Side-chain replacements in an antibody against TonB

The starting design is an antibody Fv modelled against the energy transducer TonB from Prosthecochloris. It sits along a target strand and the loop leading into it, held by its three heavy-chain (HC) CDR loops and the third loop of its light chain (LC). Nothing here was made or assayed, so structures and binding effects alike are predictions.

Target: MEHQKYYPRMAKRLSHEGVVHLKLVIAANGSIAELKLLMSSGYSSLDNAALEAVKKAAPFPDPQGYDRKDIALTIPLSYSLY

Starting design: VH: QVQLVQSGAEVKKPGSSVKVSCKASGGTSSNYFISWVRQAPGQGLEWMGWIFPGLGIANYAQKFQGRVIITADESSNTAYMELNSLKSEDTAVYYCAKDLPIETSSGILEFSGALDIWGQGTMVTVSS VL: DIVLTQTPLSLPVSLGDQASISCRSSQSVVDSDGDNSFHWYLQKPGQSPKLLIYKISNRYSGVPDRFSGSGSGTDFTLKISRVEAEDLGVYFCSQTQYGFYLTFGAGTKLELK

Numbering is sequential along each chain. Binder residues are marked HC or LC, and unmarked residues are the target's. CDR-H3 pairs its backbone with D70 and A72, CDR-H2 lies against P61, L73 and I75, and CDR-L3 meets H21 and T74. Each mutant is built from, and compared with, the best design so far.

1. What does LC F100S do in CDR-L3? Result: predicted binding is about the same. The phenyl ring rests on H21, L38 and T74, whereas serine keeps only T74 and hydrogen-bonds to its backbone. That bond may offset the lost packing.

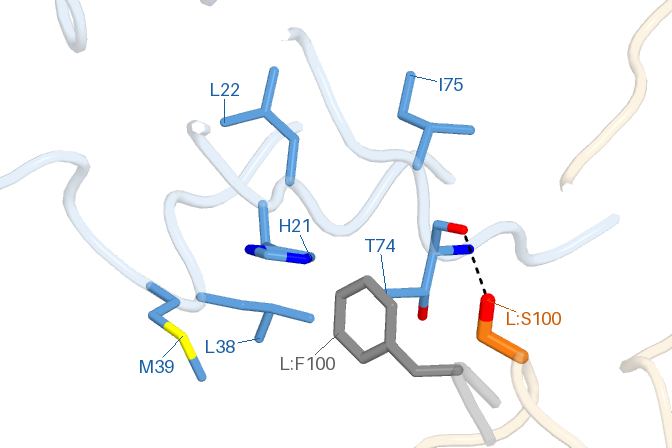
LC F100S near H21, L38 and T74, with the old side chain gray, the new one orange and target residues blue. These views use one predicted model apiece and draw its polar contacts as dashes; the text counts only contacts that most of the models share.

2. How does LC F100Y compare? Result: predicted binding hardly moves. Tyrosine stays against H21 and T74 and hydrogen-bonds to H21, but gives up L38, apparently an even trade.

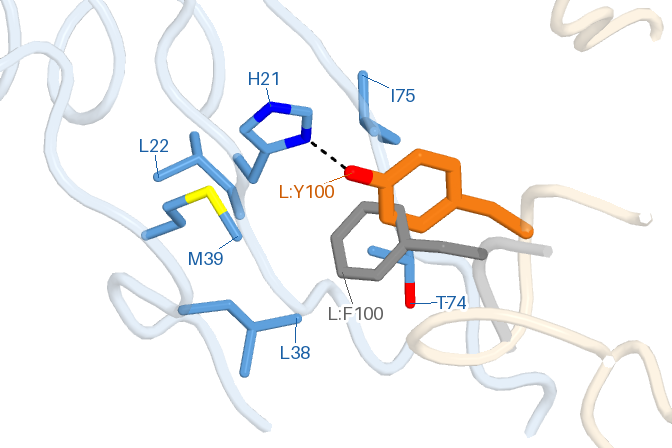
LC F100Y with H21, L38 and T74.

3. What about LC Y98D, in the same loop? Result: there is no real change in predicted binding. Tyrosine only grazes T74, so there is little to lose. The mutant's backbone hydrogen bond to T74 brings no evident gain.

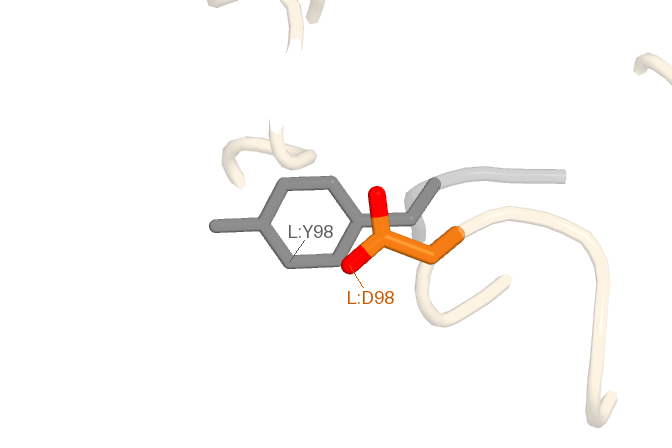
LC Y98D, with no target residue close enough to draw.

4. What follows from LC Y101F, also in CDR-L3? Result: predicted binding is similar. Either ring just brushes H21, so the hydroxyl seems to contribute little here. The starting design remains the best design so far.

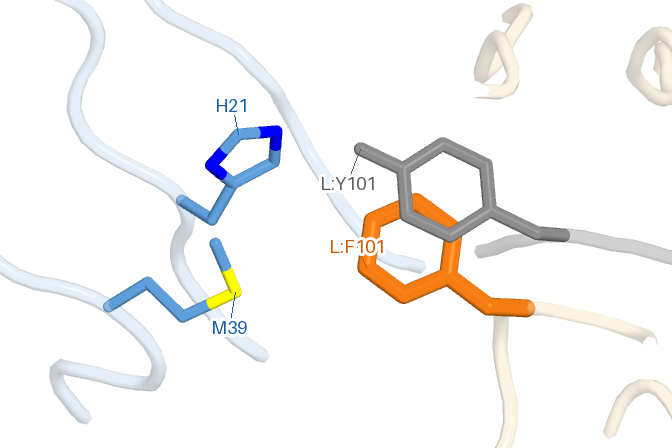
LC Y101F with H21 and M39.

5. What does HC G54L do in CDR-H2? Result: predicted binding is stronger. Glycine scarcely reaches P61, while leucine lies against P61 and P63. Proline rings offer nonpolar surface, and covering it probably explains the gain. Nearby, HC W50 picks up P76 and HC L55 picks up M1, though HC F33 leaves L73 and HC F52 leaves I71. The replacement is carried forward.

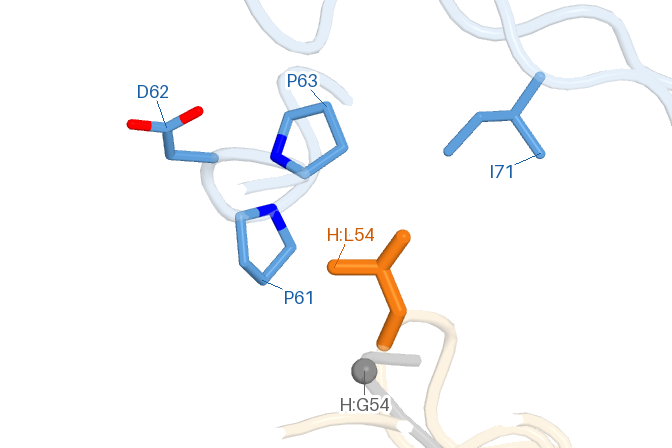
HC G54L with P61, D62, P63 and I71.

6. How does HC G107W fare in CDR-H3? Result: predicted binding is much weaker. Glycine only skims K69. Tryptophan forms a backbone hydrogen bond with D70, but its ring finds no steady packing, and the recently gained contacts with P76 and M1 disappear. The ring may unsettle the fit, though the contacts do not explain so large a drop.

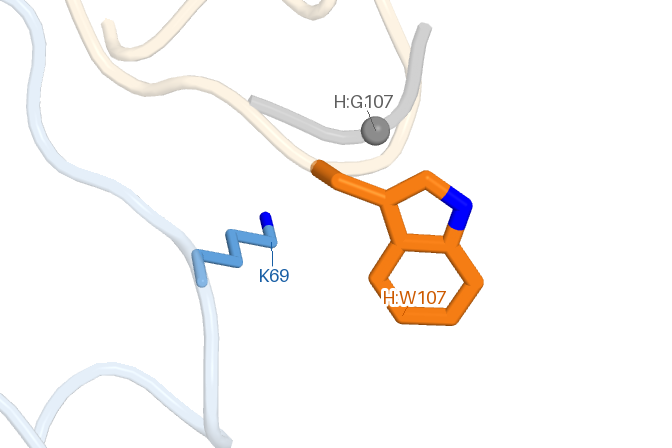
HC G107W beside K69.

7. What happens with HC L55I + HC S106R + HC F111L, in CDR-H2 and CDR-H3? Result: the mutant has stronger predicted binding. HC I55 keeps M1 and F60, loses I26 and L73, and adds a backbone bond to M1. HC R106 just reaches E34, where serine had no steady contact. HC L111 retains Y66 and I71, adds L73 and pairs its backbone with A72. Closer pairing with the strand may help, but no replacement can be credited alone. All three are kept.

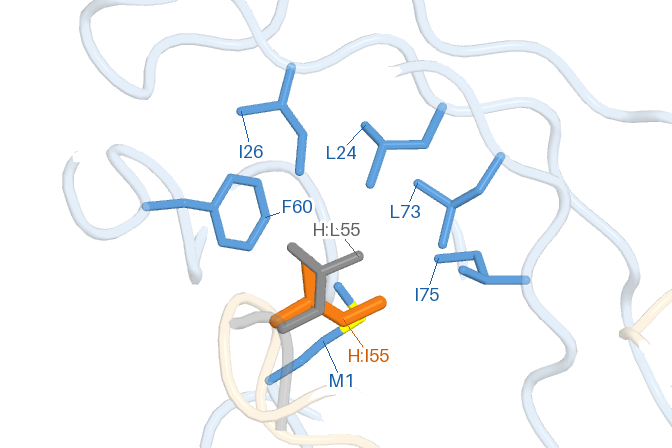
HC L55I with M1, I26, F60, L73 and I75.

8. What does LC F100I do in CDR-L3? Result: predicted binding becomes stronger. Phenylalanine by now rests on L73, whereas isoleucine sits against T74 and P76. LC Y98 also gains a backbone hydrogen bond to T74, and LC Y101 bonds to H21. The compact, branched side chain may let the loop settle onto the strand. This becomes the best design so far.

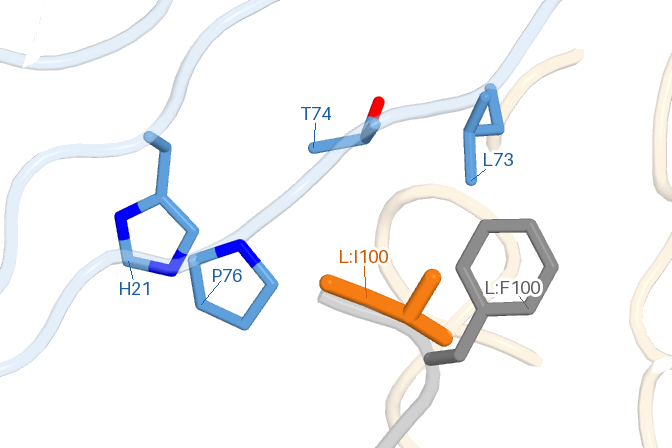
LC F100I with H21, L73, T74 and P76.

9. What about LC S37L in CDR-L1? Result: predicted binding stays level. Neither residue holds a steady target contact. Elsewhere, LC D33 gains a salt bridge with K23 while LC Y98 leaves L38. The replacement is not kept.

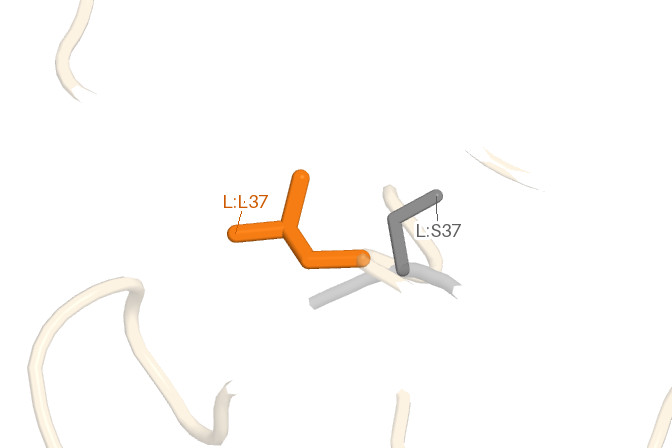
LC S37L, with no target residue close enough to draw.

10. How does HC F33E + HC F52I + LC Y98D fare, across CDR-H1, CDR-H2 and CDR-L3? Result: predicted binding is little changed. HC E33 loses the backbone bond to Y66, and HC I52 keeps L73 but not Y66. LC D98 only grazes a surface that tyrosine now covers, spanning H21, L38, M39 and T74. New packing on I71 and L73 from other residues may compensate. None is kept.

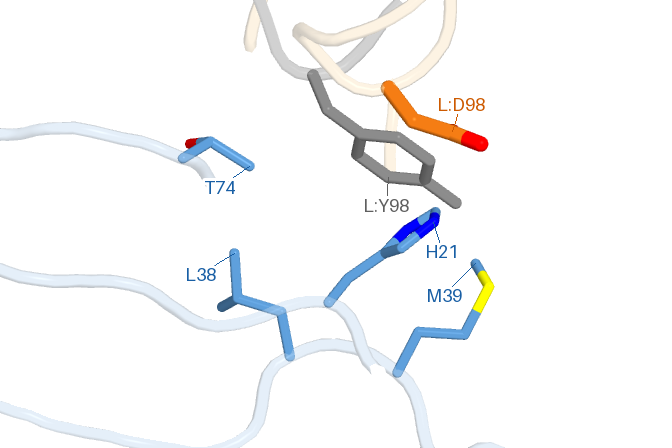
LC Y98D with H21, L38, M39 and T74.

11. What follows from HC T28S + HC Y32L + HC I57S, in CDR-H1 and CDR-H2? Result: predicted binding is comparable. HC S28 moves closer to G65, and HC L32 stays as marginal as tyrosine was. HC S57 gives up M1 and I75, and the contacts do not show why this costs so little. The mutant is set aside.

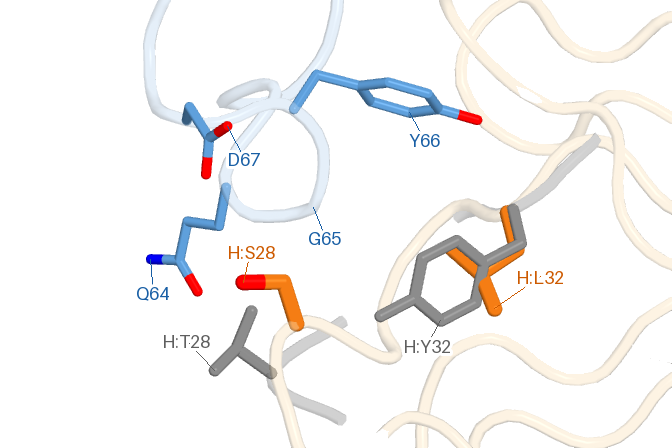
HC T28S + HC Y32L with Q64, G65, Y66 and D67.

12. What does HC I102V do in CDR-H3? Result: predicted binding is essentially unchanged. Neither side chain steadily touches the target, so removing one carbon probably has little to disturb. Isoleucine stays.

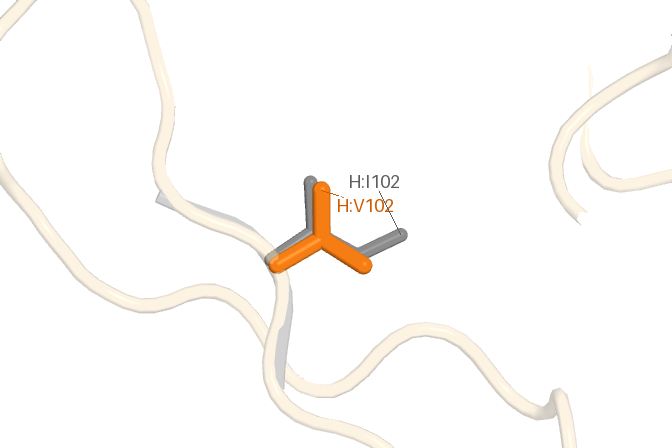
HC I102V, with no target residue close enough to draw.

13. What about HC L109G in the same loop? Result: predicted binding is far weaker. The backbone bonds to D70 and A72 survive, but leucine's packing on Y66 and K69 is gone, and HC I108 leaves V25. Backbone pairing alone appears insufficient. Leucine probably buries nonpolar surface and steadies a loop that glycine leaves more flexible.

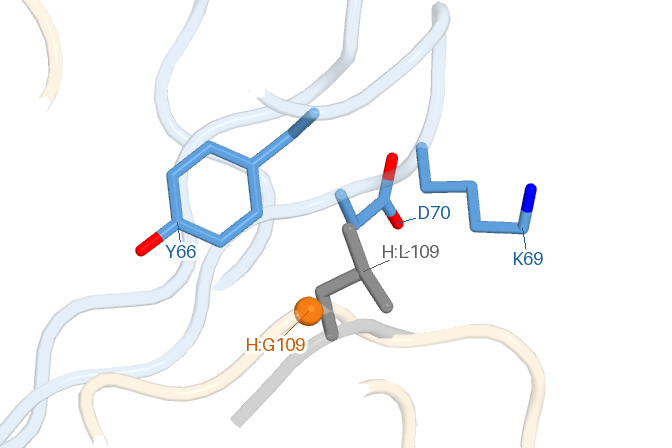
HC L109G with Y66, K69 and D70.

14. How does HC G56A + HC G107R + LC Y98T fare, across CDR-H2, CDR-H3 and CDR-L3? Result: predicted binding is about level. HC A56 grazes M1 and E2 as glycine did, LC T98 keeps only T74, and HC R106 loses its salt bridge with E34. HC R107 makes the same backbone bond to D70 that tryptophan made. This position can evidently take a long, flexible side chain in this combination, so tryptophan's rigid bulk may have been the difficulty. Nothing is carried forward.

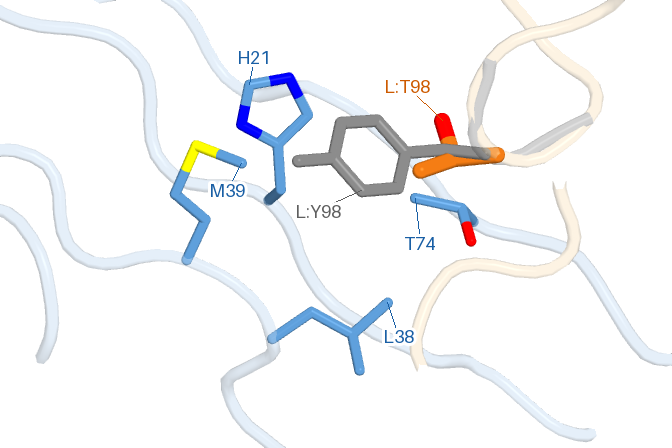
LC Y98T with H21, L38, M39 and T74.

15. What does LC S32D do in CDR-L1? Result: it makes no clear difference to predicted binding. Like serine, the aspartate finds no steady partner on the target. Serine stays.

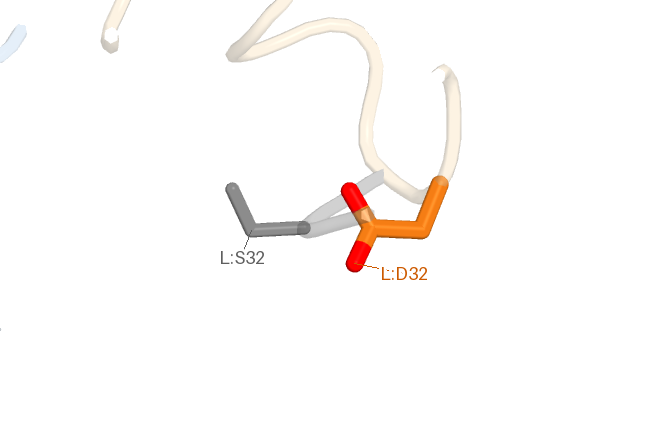
LC S32D, with the old binder laid onto the new pose and no target residue close enough to draw.

16. What happens with HC S29R + HC R106S + LC Y101T, in CDR-H1, CDR-H3 and CDR-L3? Result: predicted binding is weaker. HC R29 loosens the contact with Q64, HC S106 cannot bridge to E34, and LC T101 loses both packing and a hydrogen bond at H21. HC I108 also slips off I71 and A72. These losses may add up, but their shares cannot be separated.

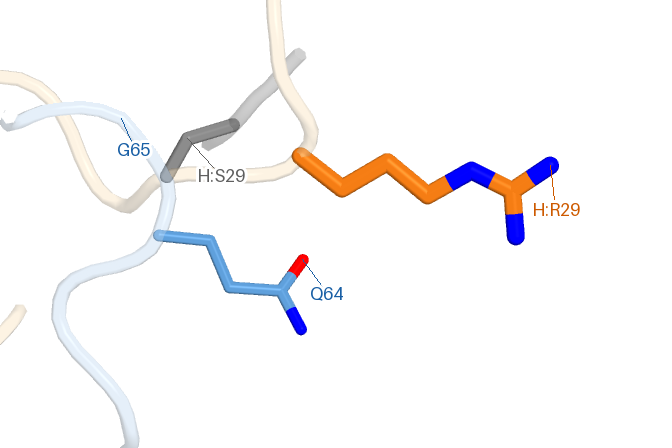
HC S29R with Q64 and G65.

17. What follows from HC I55Y + LC D35L + LC Y101Q, in CDR-H2, CDR-L1 and CDR-L3? Result: the mutant shows weaker predicted binding. Where isoleucine lies on F60 and I75, HC Y55 spreads over I26, F60, P61 and L73 and hydrogen-bonds to the P61 backbone, and the pose shifts. LC L35 forfeits the salt bridge with K23, and LC Q101 loses H21. The shift or the lost polar contacts may outweigh the added packing.

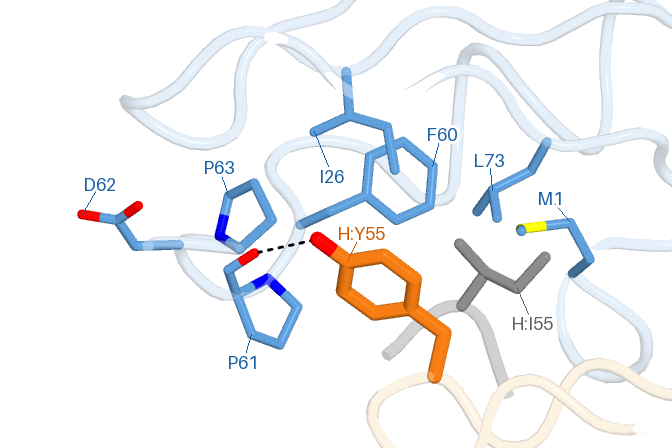
HC I55Y with I26, F60, P61 and L73.

18. What does HC I57V + HC L111N + LC I100E do, across CDR-H2, CDR-H3 and CDR-L3? Result: predicted binding is much weaker. HC V57 preserves the contacts with M1 and I75. HC N111 loses I71, L73 and the backbone bond to A72. LC E100 keeps T74 but trades P76 for H21, to which it hydrogen-bonds. Putting polar groups against nonpolar surface is a plausible cause, though no replacement is isolated.

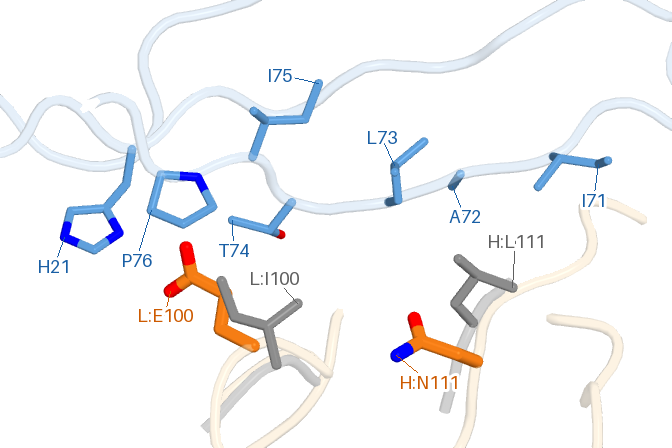
LC I100E + HC L111N with H21 and the strand from I71 to P76.

The best design overall is mutant 8, carrying HC G54L + HC L55I + HC S106R + HC F111L + LC F100I. Its predicted binding is far stronger than the starting design's, and its interface is modelled with confidence.

Final design: VH: QVQLVQSGAEVKKPGSSVKVSCKASGGTSSNYFISWVRQAPGQGLEWMGWIFPLIGIANYAQKFQGRVIITADESSNTAYMELNSLKSEDTAVYYCAKDLPIETSRGILELSGALDIWGQGTMVTVSS VL: DIVLTQTPLSLPVSLGDQASISCRSSQSVVDSDGDNSFHWYLQKPGQSPKLLIYKISNRYSGVPDRFSGSGSGTDFTLKISRVEAEDLGVYFCSQTQYGIYLTFGAGTKLELK

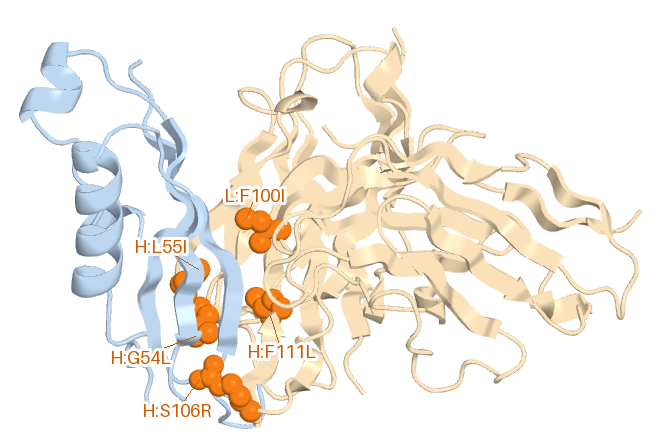
The final complex, with the target pale blue, the binder pale orange and side chains that differ from the start as orange spheres.

The predictions favor a CDR-H3 that pairs its backbone with D70 and A72 while nonpolar side chains cover Y66, I71 and L73. Leucine at HC 109 has the clearest support, with HC I108 and HC L111 beside it. They also favor leucine at HC 54 over P61 and P63, and isoleucine at LC 100 against T74 and P76.

Around this core, the favored design has HC I55 on F60 and I75, LC Y101 at H21, and opposite charges facing K23, E34 and K69, though their individual worth is unproven. Replacements without steady contacts, at LC 32, LC 37 and HC 102, offer no predicted gain. The predictions argue against glycine at HC 109 and tryptophan at HC 107. Less certainly, they disfavor making HC 111 and LC 100 polar together, or giving up the H21 contact along with a salt bridge.